Tuning a minibinder against a Falkowbacteria DUF559 domain

A histidine on an exposed strand sits in the middle of this site, on a DUF559 domain-containing protein from Candidatus Falkowbacteria. A 67-residue minibinder pairs its first strand with that strand and lays two helices alongside.

Target sequence: MSKNSALVPRARELRLTMTDAEEIVWEALRAKRFLSLKFRRQMPLVLGEYHVVVDFYCSRLKLVIEIDGSIHQRAEVKDYDALREEILRLSGYRIFRCTNSDVRNNIAIVLDRLERLIYTISSVY

Starting binder: MERYYIAYRRRGTGYVFEIDEEDFKLFQKIAELYEKLEDMPEEEYEAYLELLIKRLLRLIEKAEKNQ

This is the structural model for those sequences.
């Protein structure tokens, strides 16, 4: 956990302090750039007694996009990630996960996987 | 009885915070606005996002001080 006391960042700074992977994905999704779909970032979802904040969200598809972080931090908070994912799935959300590494090194493959999932959601004909 | 939580994940780290009813209702209003206003203008969405981020930062900062 971070141990240093820091000044509370301004909200503008927080919006601008995305990780490089988050910036790469957001640039591909913003302004309906991806398949003409509207995505929002840092979206809070109300799920019973929980608010679950997700990385990216498309309301039309009930689609959540999550960028997985470093695995070493899961050991300290492992049950919360599992609970969060279960709550989302039980509430009818679809979840697309990708890694920071894949985003930084091969965004084209990430977007291709995302597009394929979206076609599966949309092509129920 | 009525215990409320926010489950939040940032930079690969998961947090679950117990929050009071006032905060729960605030986030609920923000979430409802996001769902109802699919075509919400970007400026308005950013204003609500700033409110959410500020609140989450205060919760994170409080948790760090208690370590």
């Amino acid at each position: 956990m971070s141990k240093n006391s820091a000044l509370v960042p301004r909200a503008r700074e927080l919006r601008l302090t995305m990780t490089d992977a988050e910036e790469i994905v957001w640039e591909a999704l913003r302004a309906k750039r991806f398949l003409s779909l509207k995505f929002r970032r840092q979206m809070p979802l109300v799920l019973g007694e929980y608010h679950v904040v997700v990385d990216f969200y498309c309301s039309r598809l009930k689609l959540v996009i999550e960028i997985d972080g470093s695995i070493h931090q899961r050991a300290e908070v492992k049950d919360y990630d599992a609970l969060r994912e279960e709550i989302l799935r039980l509430s009818g959300y679809r979840i697309f996960r990708c890694t920071n590494s894949d985003v930084r090194n091969n965004i084209a493959i990430v977007l291709d996987r995302l597009e394929r999932l979206i076609y599966t959601i949309s092509s129920v004909y | 009885m009525e215990r409320y939580y926010i489950a939040y994940r940032r930079r690969g780290t998961g947090y679950v915070f117990e929050i009071d009813e006032e905060d729960f209702k605030l986030f609920q209003k923000i979430a409802e606005l996001y769902e109802k206003l699919e075509d919400m203008p970007e400026e308005e969405y950013e204003a609500y996002l700033e409110l959410l981020i500020k609140r989450l930062l205060r919760l994170i900062e409080k948790a760090e001080k208690n370590q």

The structures are computed, not measured, and each effect comes from comparing predicted interfaces. Every mutant is set against the baseline, the best design so far. Changes always refer to the binder.

The first mutant combines R3K and M40L, loop residues that only graze target Glu49 and Arg40, respectively. Relative to the baseline, it is predicted to be an equivalent binder. The replacements are just as peripheral, so neither is kept.

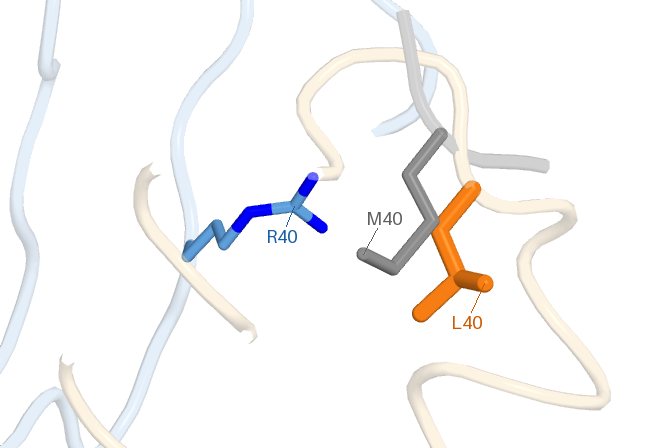
M40L beside target Arg40, with the old side chain gray, the new one orange and the target blue. Only one of the repeated predictions is pictured each time, with dashes for its possible hydrogen bonds; a bond that most other predictions lack is treated as absent in the text.

L52S changes a second-helix leucine resting on target Pro44. The predicted takeaway is that binding holds steady. Serine loses that contact while a few others appear along the binder's first strand and just beyond it, so the leucine looks dispensable here.

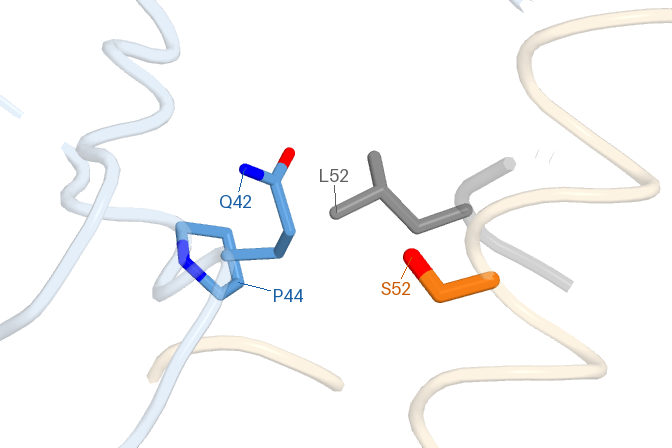
L52S with target Gln42 and Pro44.

Next come K54R and Q67E. Lys54, in the second helix, leans on target Ala11, and the terminal Gln67 brushes the target's N-terminus. The modelled affinity comes out even. Neither new residue holds a contact, suggesting the old ones contribute little.

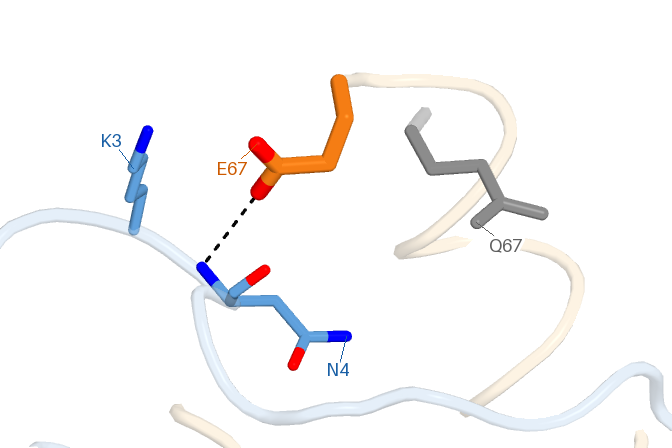
Q67E near target Lys3 and Asn4, with the old binder overlaid on the new pose.

V16I and L57M alter a second-strand valine against target Tyr80 and a second-helix leucine against target Pro9 and Leu14. Together they give a predicted affinity that is conserved. Ile16 moves to target Leu83 and Met57 just skims Leu14, which looks like reshuffled packing with no net gain.

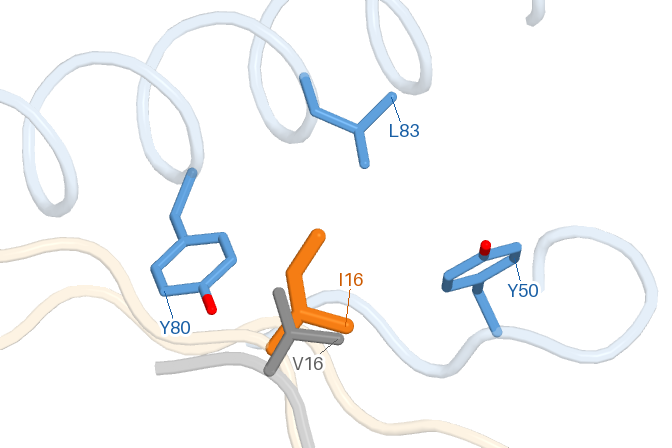
V16I with target Tyr50, Tyr80 and Leu83.

F27I replaces a first-helix ring lying against the central histidine, target His51. Here, predicted binding gets better. Ile27 reaches both His51 and target Pro44, so a compact branched side chain may fit this spot more comfortably, although some contacts elsewhere are lost. F27I joins the baseline.

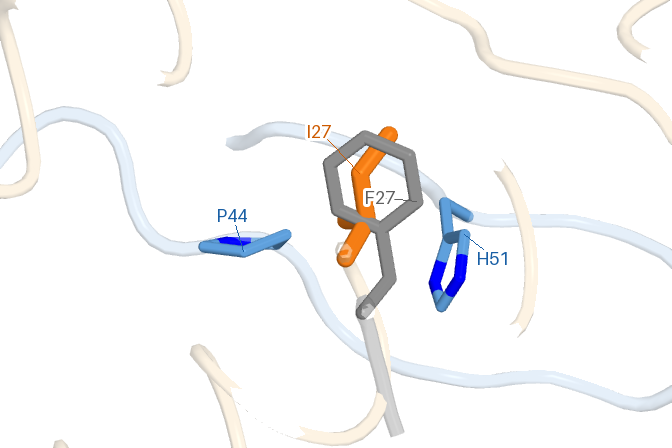
F27I with target Pro44 and His51.

Y5F comes with T13K. Tyr5 pairs its backbone with target Glu49 and His51 and rests on Tyr50, while Thr13, in the second strand, grazes target His72. The mutant is expected to be an equivalent binder. Phe5 keeps the pairing and packing, so the hydroxyl seems unnecessary, and Lys13 finds no partner.

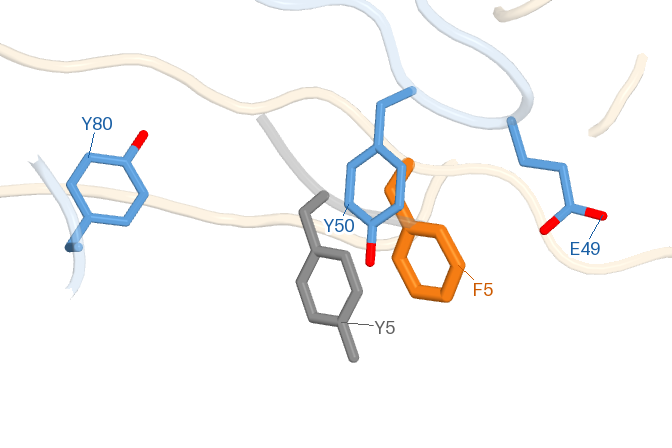
Y5F with target Glu49, Tyr50 and Tyr80.

V16A and F24M change the valine on target Tyr80 and a first-helix phenylalanine that covers target Glu49, Tyr50 and His51, with a backbone hydrogen bond to His51. Relative to the baseline, this makes a poorer binder in the model. Ala16 still touches Tyr80, but Met24 retains only packing against His51. Losing the ring's broad coverage is a plausible cause, though V16A could contribute.

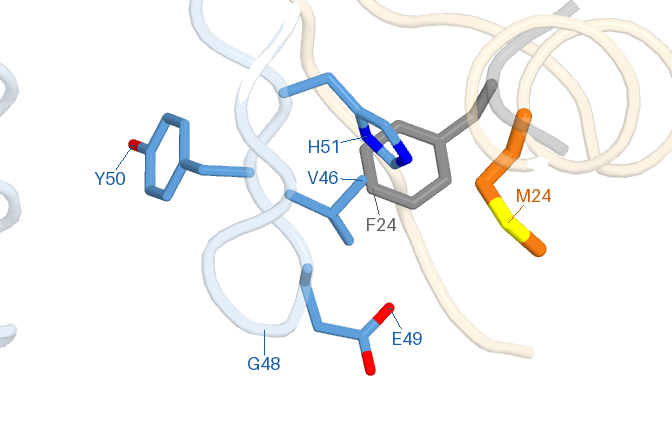
F24M with target Val46 and Gly48 through His51.

E2A and I6L change a loop glutamate with no lasting contact and a first-strand isoleucine against target His51 and Val53. The computed takeaway is that binding deteriorates. Ala2 stays unengaged and Leu6 loses Val53. Beta-branched residues generally favor strands, which may matter here, but the two changes are not separated.

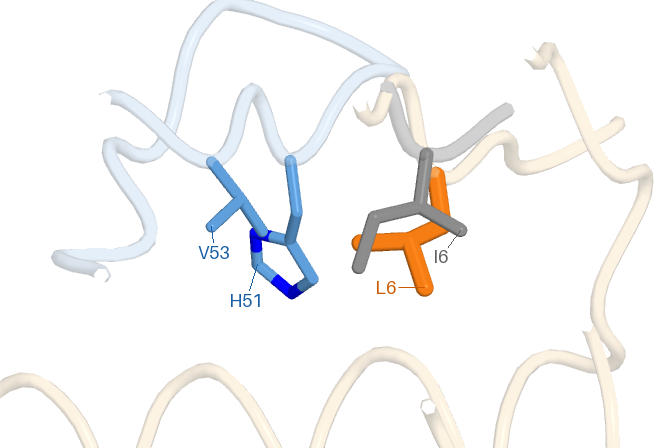
I6L with target His51 and Val53.

F24Q replaces the ring over target Glu49, Tyr50 and His51, while E50I removes a second-helix salt bridge to target Arg15. The predicted affinity comes out even. The pose shifts, Gln24 touches only His51, and Ile50 settles against target Arg10 and Leu14. New contacts may offset the missing ring.

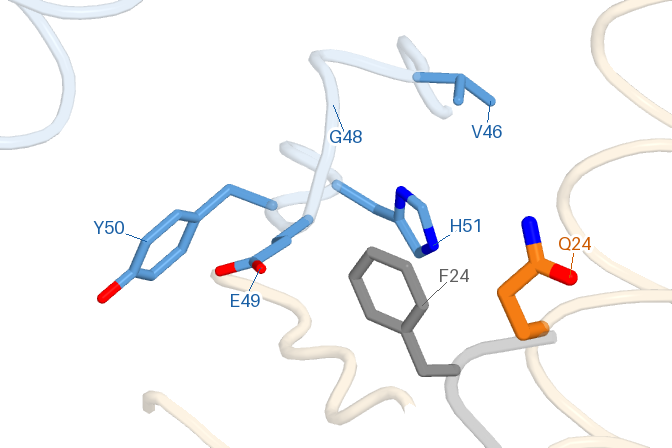
F24Q with target Val46 and Gly48 through His51.

Y8W enlarges a first-strand residue on target Val53, and F24L replaces that same ring at position 24. Introduced together, they give a modelled affinity that is compromised. In a shifted pose, Trp8 keeps Val53 and hydrogen-bonds to target Gln42, while Leu24 is left with His51. Hydrophobicity alone may not substitute for the ring, though Trp8 could share the blame.

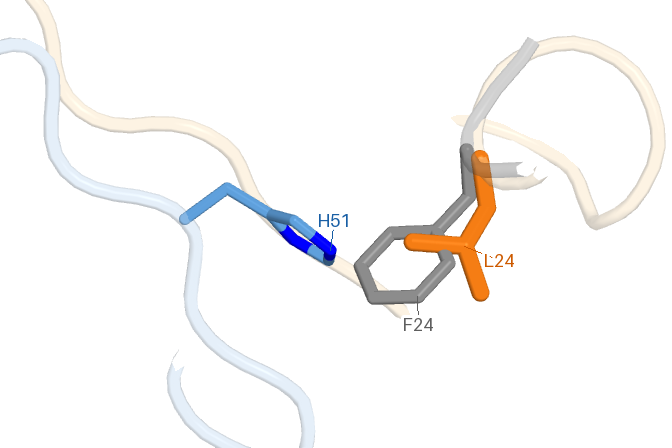
F24L at target His51, with the old binder overlaid on the new pose.

F24M is now paired with L52F, whose leucine in this baseline only skims target Gln42 and Val53. With this pair, predicted binding gets worse. Phe52 gains packing on target Pro44 and Val53, but Met24 again reaches only His51. No mutant changes position 24 alone, yet all four that do change it lose the Glu49 and Tyr50 contacts there, and three fall behind.

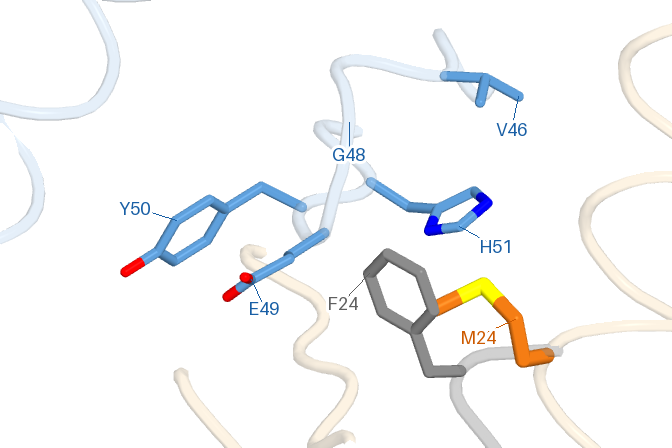
F24M beside target Val46, Glu49, Tyr50 and His51.

A7F and V16F sit on the binder's two strands. Ala7 pairs its backbone with target His51 and Val53, and Val16 touches target Tyr80. This mutant is predicted to be a stronger binder. Phe7 keeps the pairing and reaches target Tyr50, Val52, Tyr80, Leu83, Arg84 and Ile87, while Phe16 lies against Tyr50 and Tyr80. The rings probably fill a largely hydrophobic groove between the target's strand and helix. Both are carried forward, with the credit undivided.

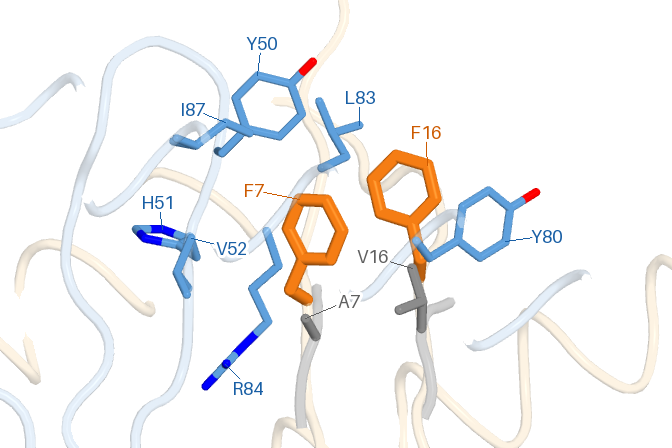
A7F and V16F with target Tyr50, Val52, Tyr80, Leu83, Arg84 and Ile87.

R9K and E38D each preserve charge. Arg9, in the first strand, forms a salt bridge with target Asp81; Glu38, ending the first helix, bridges to target Lys32 and touches Lys38. Relative to the baseline, the pair makes a better binder in the prediction. Lys9 switches to target Asp55 and hydrogen-bonds to the Ile67 backbone, while Asp38 pairs with target Arg40. The shorter side chains may place their charges better, and both stay.

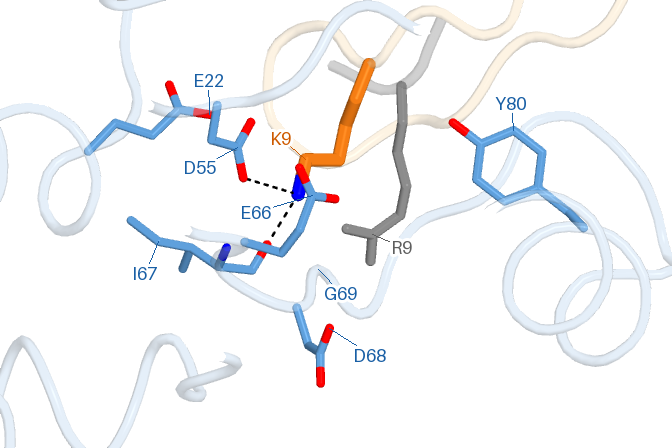
R9K with target Asp55, Glu66, Ile67 and Asp68.

F7E and E64D change the ring in the groove and a second-helix glutamate away from the interface. The predicted takeaway is that binding deteriorates sharply. Glu7 forms a salt bridge with target Arg84 and a hydrogen bond to Tyr80, but loses Tyr50, Leu83 and Ile87, and the pose shifts. Since Asp64 touches nothing, the likely cause is trading hydrophobic packing for a partly buried charge, a cost the salt bridge apparently cannot repay.

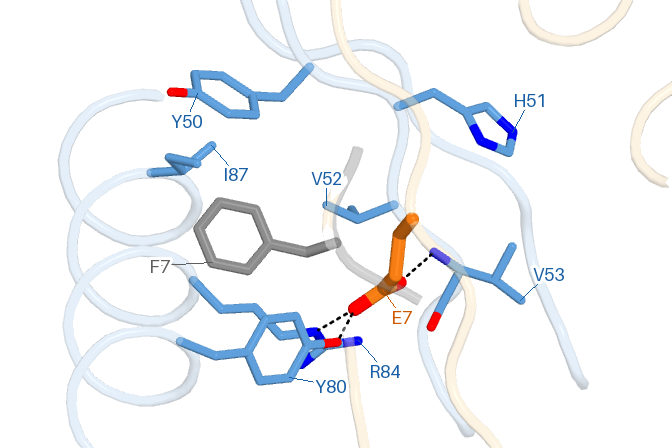
F7E with target Tyr50, Val52, Tyr80, Arg84 and Ile87.

E61D shortens another second-helix glutamate with no regular target partner. Its computed affinity comes out even. Asp61 is equally unengaged, so the baseline stands.

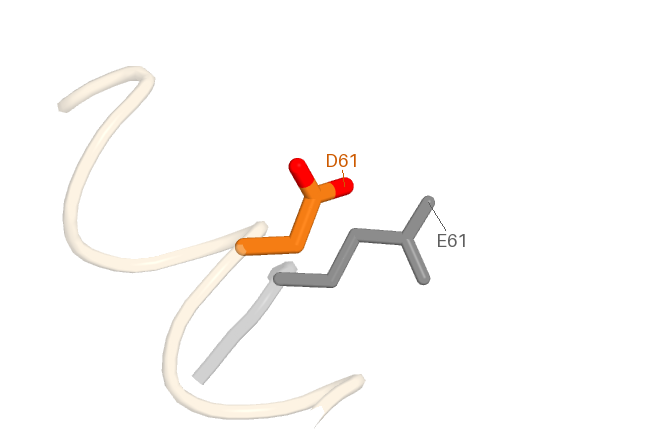
E61D, with no target residue close enough to be drawn.

L49H and I53F lie a turn apart in the second helix. Leu49 rests on target Arg41 and Gln42, while Ile53 has no persistent contact in this baseline. Together they give a predicted affinity that is improved. His49 touches target Leu14 and Gln42 and hydrogen-bonds to the Arg41 backbone, and Phe53 spreads over target Glu13, Leu14, Thr17 and Gln42. The rings seem to close a gap on this flank, and both are kept, though their separate effects are unknown.

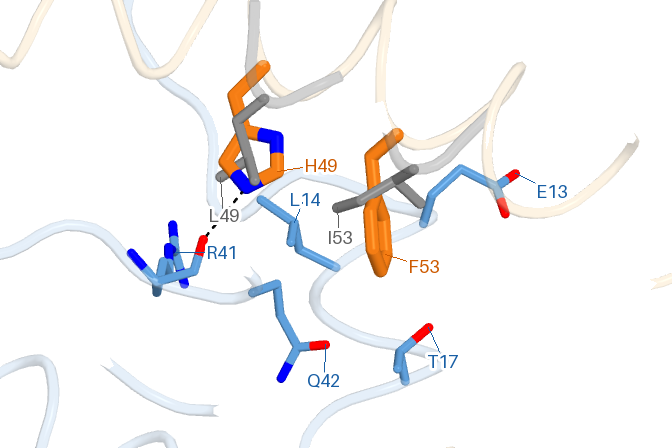
L49H and I53F with target Glu13, Leu14, Thr17, Arg41 and Gln42.

Y5F returns with E50D. Tyr5 still pairs with the target strand and touches Glu49 and Tyr50, while Glu50 now meets target Ala11 and Glu13, hydrogen-bonding to the latter's backbone. This time, modelled binding stays where it was. Phe5 preserves the pairing and Asp50 loses its contacts, suggesting that Glu50 matters little. Neither is kept.

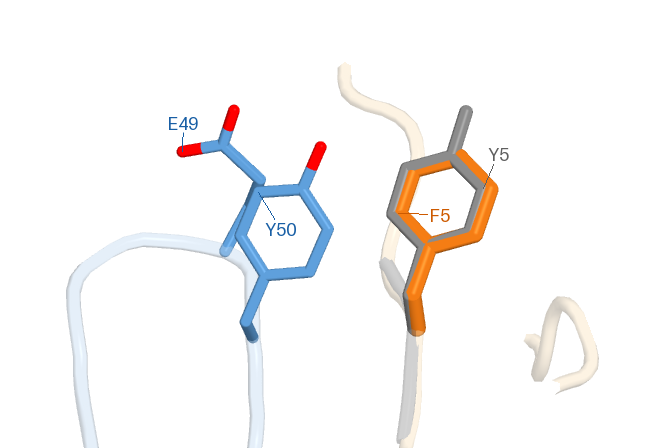
Y5F with target Glu49 and Tyr50.

The best design carries A7F, R9K, V16F, F27I, E38D, L49H and I53F. It has a confidently modelled interface and is predicted to bind far better than the starting design.

Final binder: MERYYIFYKRRGTGYFFEIDEEDFKLIQKIAELYEKLDDMPEEEYEAYHELLFKRLLRLIEKAEKNQ

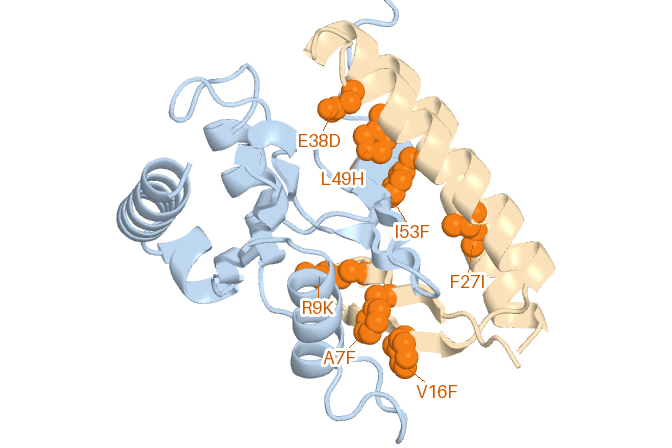
The final complex, target pale blue and binder pale orange, with side chains that differ from the start as orange spheres.

The predictions favor a binder whose positions 5 and 7 pair through the backbone with target Glu49, His51 and Val53. Beside that pairing, they favor aromatic rings at 7 and 16 against the groove lined by target Tyr50, Tyr80, Leu83 and Ile87. Around target His51, they favor isoleucine at 27 and, less certainly, isoleucine at 6 and phenylalanine at 24. On the flanks, the favored combinations are Lys9 with Asp38, facing target Asp55 and Arg40, and His49 with Phe53, over target Leu14 and Gln42.

Above all, the predictions argue against an acidic residue at 7, even with a salt bridge available. Giving up the ring at 24 also looks risky, while the swaps tried near the binder's C-terminus offer no predicted gain.